Designing a nanobody against cytochrome b5

The target was cytochrome b5 from Mucilaginibacter: MTLPVYTRSQLALRNGQDKPQIWVAYRGNIYDVGKSRLWRDGKHYEHWAGQDLTEELADAPHADDVFKRFDIVGILG

The starting nanobody was: QVQLQESGGGLVQAGGSLRLSCATSTHIRSLAEVAWFRQAPGKEREFVAVLYVIFSDTDYANSVKNRFTISRDNAKNTVYLQMNSLKPEDTAVYYCAATKAWPVDVRDSEFDNWGQGTQVTVSS

Predicted structure:
């Protein structure tokens, strides 16, 4: 199974506004967070939807666990 | 495993205030979300308030908006629930809950770690 590669520009469109998908990237993987109420409602996380969160989460211990409930849909190229 | 310990509950007259504390065994920044739930006798446990740790954001159940405030003190590894304008309907056991993963919803099934609870009783 080969995951698609997306550019940062393609990722940025998946913010729930430009396109209906809500994706975020972390350490090279793109995660579909659209089933999360927090991200679907477009509150504070709308600033981060369609973004690479690797640096924002660098100081969070166990940051790998943050995405364990979400599917990987691609690789950030 | 994150250990959580609630304190600050008690008996208070309607219209009064209480501040609940939830001491965590780990740094707050190592958590994704910390929330308060409550359960009145004979009722299902219900969501009260949540702190989204990384983004320093909060959300509340409609029944407590503008009366309750969730906050934190990172130096003390403690999350607070300030409860103002208390009503008899707020009587319940209050639970602190935490998770290291972003939950899909603010339902109690989405949280991995729970305290033992602290009783709040609001008399009329």
């Amino acid at each position: 199974m080969t995951l698609p590669v997306y550019t940062r520009s393609q990722l940025a469109l998946r913010n729930g506004q430009d396109k209906p998908q809500i994706w975020v990237a972390y350490r090279g993987n793109i995660y579909d967070v659209g089933k999360s109420r927090l991200w679907r409602d477009g509150k504070h996380y709308e600033h981060w939807a369609g973004q690479d969160l690797t640096e924002e989460l660098a100081d969070a211990p166990h940051a790998d666990d943050v995405f364990k409930r979400f599917d990987i849909v691609g690789i950030l190229g | 495993q994150v250990q959580l310990q609630e304190s600050g509950g008690g008996l208070v007259q309607a219209g009064g205030s209480l501040r609940l504390s939830c001491a965590t065994s780990t740094h707050i920044r190592s958590l994704a979300e910390v929330a308060w739930f409550r359960q009145a006798p004979g009722k299902e446990r219900e969501f009260v308030a949540v702190l989204y740790v990384i983004f320093s954001d909060t959300d509340y159940a409609n029944s407590v908006k503008n009366r309750f405030t969730i906050s934190r003190d990172n130096a003390k590894n403690t999350v607070y629930l300030q409860m103002n304008s208390l009503k008899p309907e707020d009587t319940a056991v209050y639970y602190c809950a935490a998770t290291k993963a972003w939950p899909v919803d603010v339902r109690d099934s989405e949280f991995d770690n729970w305290g033992q609870g602290t009783q709040v009783t609001v008399s009329s």

Residues are numbered sequentially along each chain, without an antibody scheme. The site combined hydrophobic target residues (L38, W39, L57, V66, F67, F70) with basic ones (R37, K43, K68, R69). The binder's CDR3 set W102 against the hydrophobic patch, while acidic residues in CDR2 and CDR3 met the positive charges. Every structure and outcome here was computed by a predictive model, and none was measured.

The first variant combined S to T at position 30, D to S at 57 and D to E at 105. In silico, its affinity declined relative to the starting design. Binder D57 had hydrogen-bonded to target H44, and binder D105 had paired with target R37. No reliable pose emerged to show what became of either.

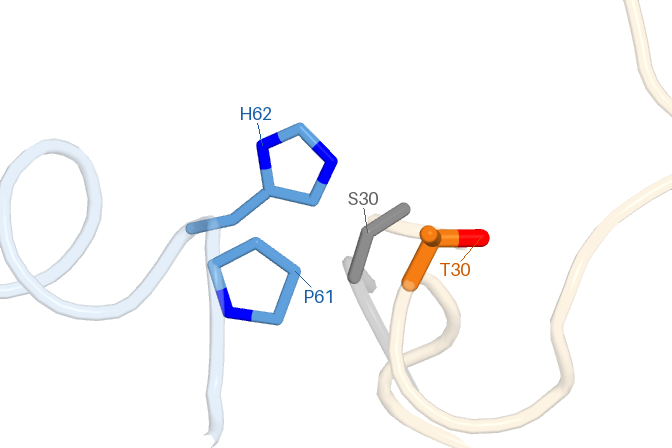
S to T at position 30 near target P61 and H62, with the old side chain gray, the new one orange and target residues blue. Throughout, dashed lines are the polar contacts of just the one model drawn; the description keeps to bonds found in a majority of the models.

Next came D to N at position 59, K to R at 100, P to F at 103 and E to R at 110. As a result, predicted affinity fell. The pose was uncertain, but removing the acids that paired with target R37, K43 and R69 plausibly suited this basic surface poorly.

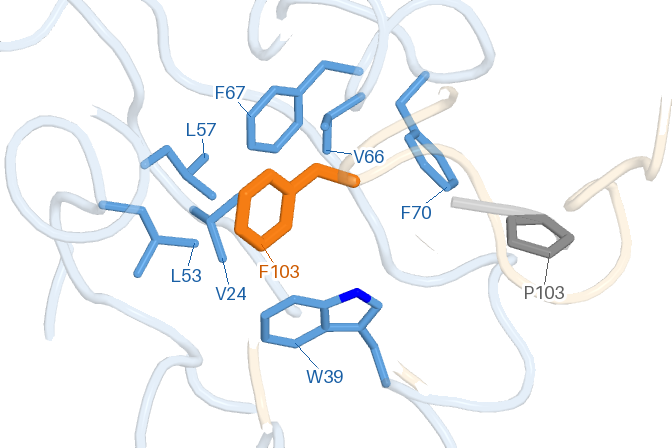
P to F at position 103, overlaid on the earlier pose, with target W39, V66, F67 and F70.

With Y to I at position 52, K to Y at 100 and W to F at 102, the modelled grip became much tighter. Binder I52 kept its contact with target L38 but gave up a hydrogen bond to target R37. Binder Y100 lay against target P61 and H62, where lysine had reached only H62. The smaller ring of binder F102 traded target L53 and F70 for L38 and L57, and its backbone gained a hydrogen bond to target R69. Better ring packing may explain the gain, though no mutation was tested alone. This variant became the current lead.

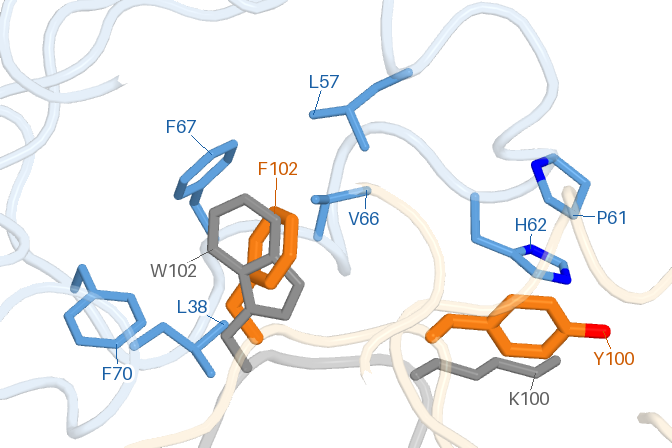
W to F at position 102 and K to Y at 100, with target L38, L57, P61, H62 and V66.

Another variant carried I to L at position 52, F to L at 102 and D to S at 112. In summary, it was a large predicted setback. Binder L102 retained target V66 and F67 but lost L38, W39 and L57, suggesting that leucine underfilled the patch. Binder L52 shifted from target L38 to H44 and Y45, and serine lost the salt bridge to target K68.

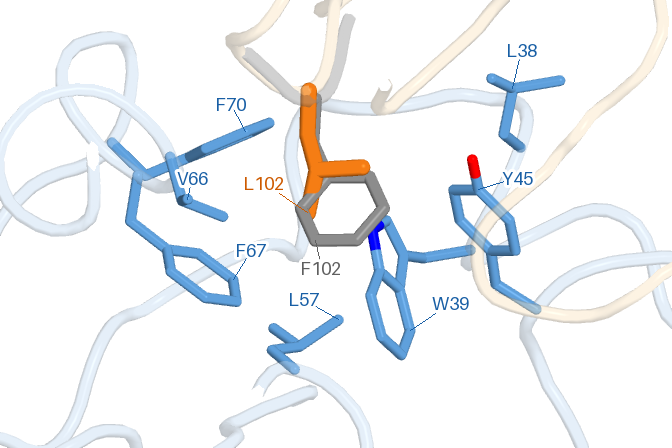
F to L at position 102, with target L38, W39, L57, V66 and F67.

Binding was evaluated for R to N at position 29, Y to F at 100, A to Y at 101 and P to I at 103, which together hurt it in the model. Binder Y101 reached more of the target, adding D65 and R69. However, binder N29 lost the salt bridge to target D59, binder F100 left target P61, and binder I103 only grazed the surface.

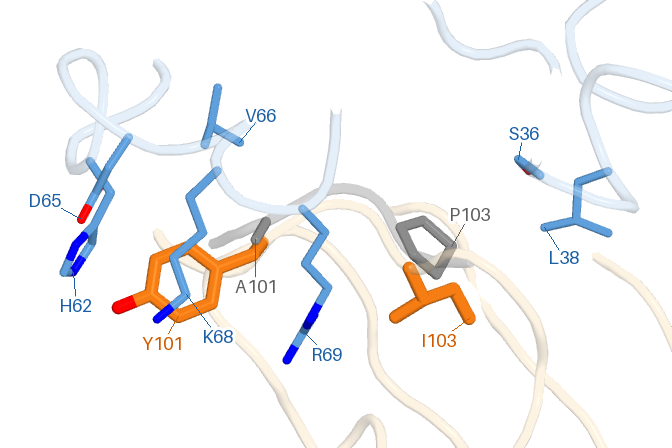
A to Y at position 101 and P to I at 103, with target S36, D65, K68 and R69.

Introduced into the current lead, I to D at position 52, A to D at 101 and F to R at 102 produced a large loss in predicted binding. The complex could not be modelled with confidence. Charges had replaced nonpolar side chains, including those against target L38 and W39, where shedding water would probably be costly.

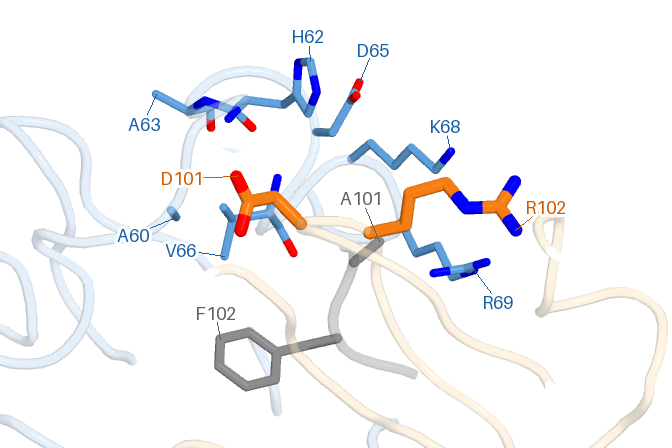
F to R at position 102 and A to D at 101, overlaid on the earlier pose, with target H62, V66, K68 and R69.

For I to T at position 54, Y to N at 100, P to S at 103 and V to F at 106, computed affinity declined relative to the current lead. Binder N100 hydrogen-bonded to target H62 but no longer covered P61. Binder F106 reached target L38, while binder F102 lost both L38 and W39, perhaps a poor exchange.

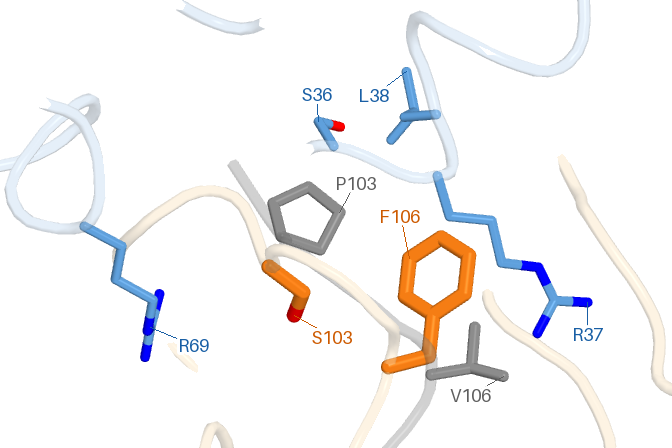
P to S at position 103 and V to F at 106, with target S36, R37, L38 and R69.

As a result of I to R at position 52, D to F at 57, P to G at 103 and V to I at 106, some predicted affinity was lost. Binder R52 hydrogen-bonded to target S36, and binder F57 traded its hydrogen bond to target H44 for packing against H44, Y45 and W48. These additions apparently did not offset binder G103 and I106 drawing away from target R37, or binder F102 leaving target L38.

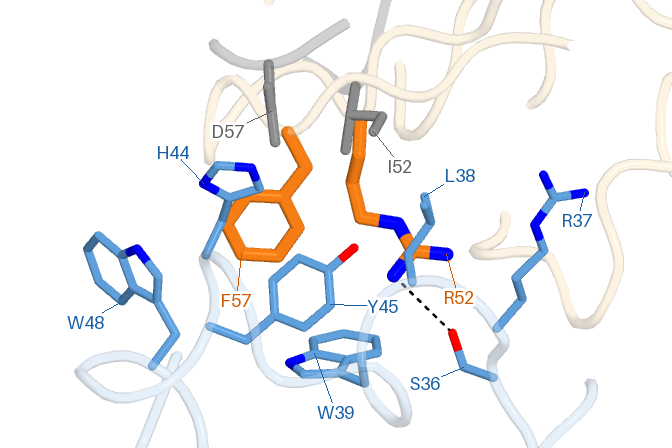
D to F at position 57 and I to R at 52, with target S36, L38, H44, Y45 and W48.

With E to Y at position 33, Y to S at 100, P to A at 103 and D to E at 112, the modelled grip was far looser. Binder Y33 exchanged a salt bridge to target R37 for contact with L38, and binder E112 paired with target R69 as well as K68. Binder S100 scarcely reached target H62 and left P61, again suggesting that a ring was useful there.

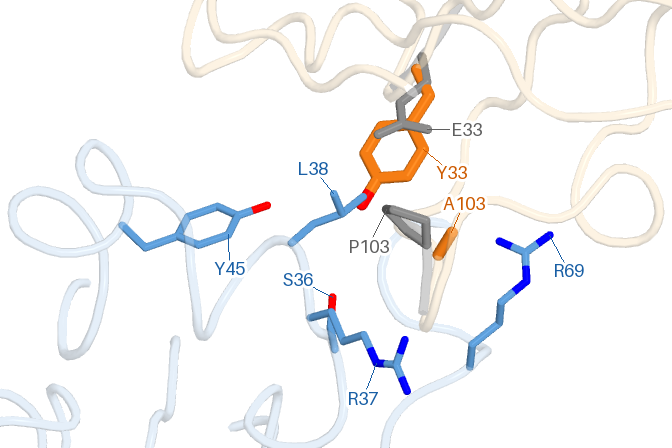
P to A at position 103 and E to Y at 33, with target S36, R37 and L38.

The combination of S to D at position 30, D to K at 57 and E to Q at 110 amounted to a major predicted setback. Binder D30 stayed on target P61, and binder Q110 kept its backbone hydrogen bond to target R69. Binder K57 lost the bond to target H44 and found no stable partner, making charge reversal beside a basic surface a likely contributor.

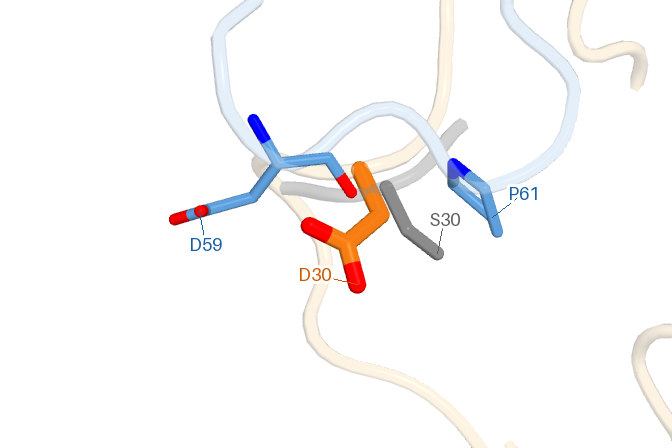
S to D at position 30, with target D59 and P61.

Evaluated together, Y to P at position 100, A to G at 101, P to K at 103 and F to Y at 111 badly hurt predicted binding. No dependable pose was found. Proline removed the aromatic ring from target P61 and H62 and, with glycine next to it, may have reshaped CDR3.

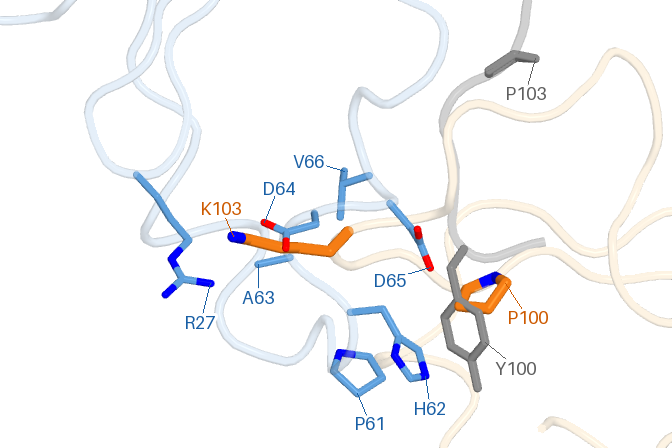
P to K at position 103 and Y to P at 100, overlaid on the earlier pose, with target P61, H62, D65 and V66.

Placed in the current lead, S to I at position 30, E to Q at 33, F to Y at 55 and P to A at 103 produced a steep loss in computed binding. Binder F55 had nestled against target L38, W39 and W48, where an added hydroxyl might fit poorly, and binder E33 had paired with target R37. The new pose was too uncertain to settle the cause.

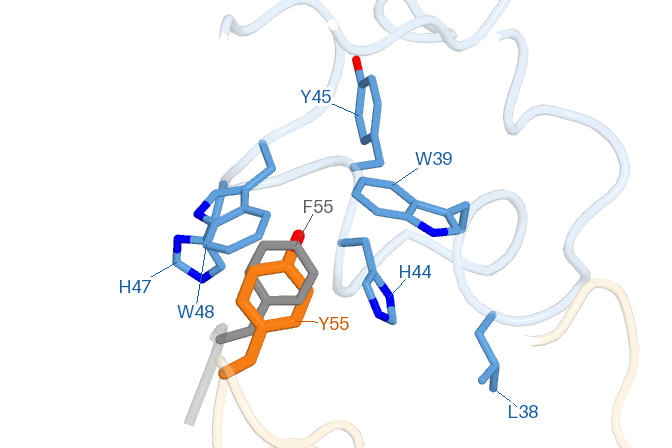
F to Y at position 55, with target L38, W39 and W48.

For D to K at position 57, A to Q at 101, V to Q at 104 and E to K at 110, affinity declined sharply in silico. The binding geometry was unresolved. Acids had become lysines near a basic surface, and a polar side chain had replaced the valine resting on target K35, R69 and F70; either could have been costly.

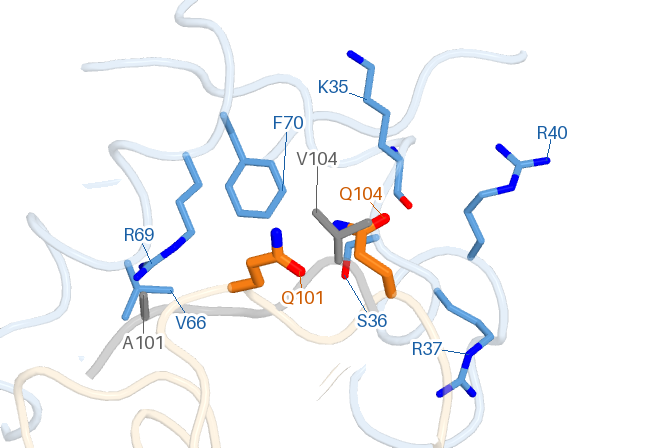
V to Q at position 104 and A to Q at 101, with target K35, V66, R69 and F70.

As a result of I to Y at position 52, I to V at 54, P to A at 103 and E to Q at 110, predicted affinity was gained. Binder Y52 still touched target L38, binder V54 kept target E56 and L57, and binder Q110 kept its backbone bond to target R69. Binder A103 made only glancing contact. Target R37 switched its salt bridge from binder E33 to binder D59, and binder A101 gained target V66. These contacts did not clearly explain the gain. This variant became the current lead.

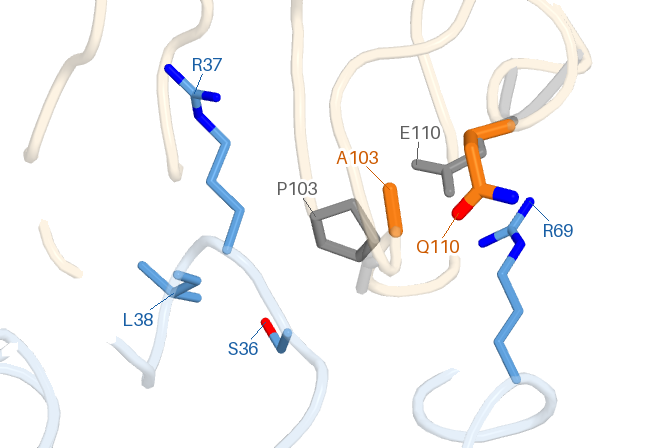
P to A at position 103 and E to Q at 110, with target S36, R37, L38 and R69.

With S to F at position 30, Y to S at 52, F to L at 102 and V to L at 104, the predicted grip was much looser. Binder F30 stayed on target P61, but binder S52 hardly reached target L38 and binder L104 lost target K35. Binder L102 gained target F70 but again missed L38 and L57, consistent with a preference for phenylalanine.

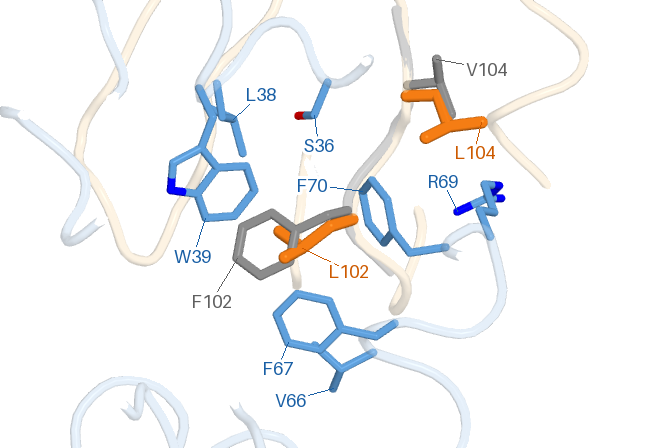
F to L at position 102 and V to L at 104, with target L38, W39, V66, F67 and F70.

A further variant joined F to Y at position 55, T to A at 99, Y to I at 100 and Q to N at 110. The computed verdict was a large setback. No trustworthy pose resulted, but the variant altered both the ring among target L38, W39, H47, W48 and L53 and the ring over target P61 and H62.

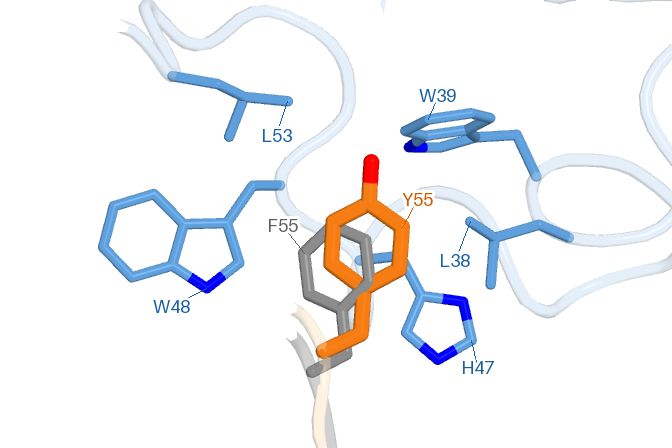
F to Y at position 55, overlaid on the earlier pose, with target L38, W39, H47, W48 and L53.

The best design overall carried V54, Y100, F102, A103 and Q110, with position 52 back at its original tyrosine. It had a confidently modelled interface and was predicted to bind far better than the start. Its sequence was: QVQLQESGGGLVQAGGSLRLSCATSTHIRSLAEVAWFRQAPGKEREFVAVLYVVFSDTDYANSVKNRFTISRDNAKNTVYLQMNSLKPEDTAVYYCAATYAFAVDVRDSQFDNWGQGTQVTVSS

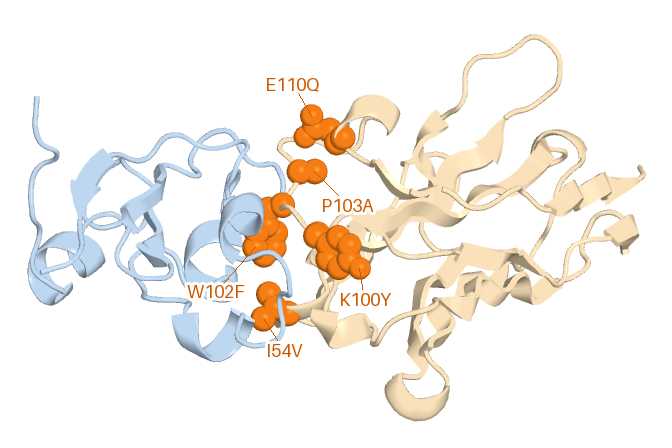
The final complex, with the target pale blue, the binder pale orange and side chains that differ from the start as orange spheres.

Because mutations came in groups, preferences at single positions remain inferences. The predictions favored aromatic rings at the core of the binder's interface: F102 on target L38, W39, L57, V66 and F67, Y100 over target P61 and H62, and F55 against target W39 and W48. Around these, they favored tyrosine or isoleucine at binder position 52 and compact nonpolar residues at 54, 101 and 104. At the rim, binder D59 and D105 met target R37, binder D57 bonded to a target histidine, and binder R29 paired with target D59. Binder positions 103 and 110 tolerated alanine and glutamine. The predictions argued against leucine or a charge at 102, replacing Y100, tyrosine at 55, and positive charges at 57 or 110.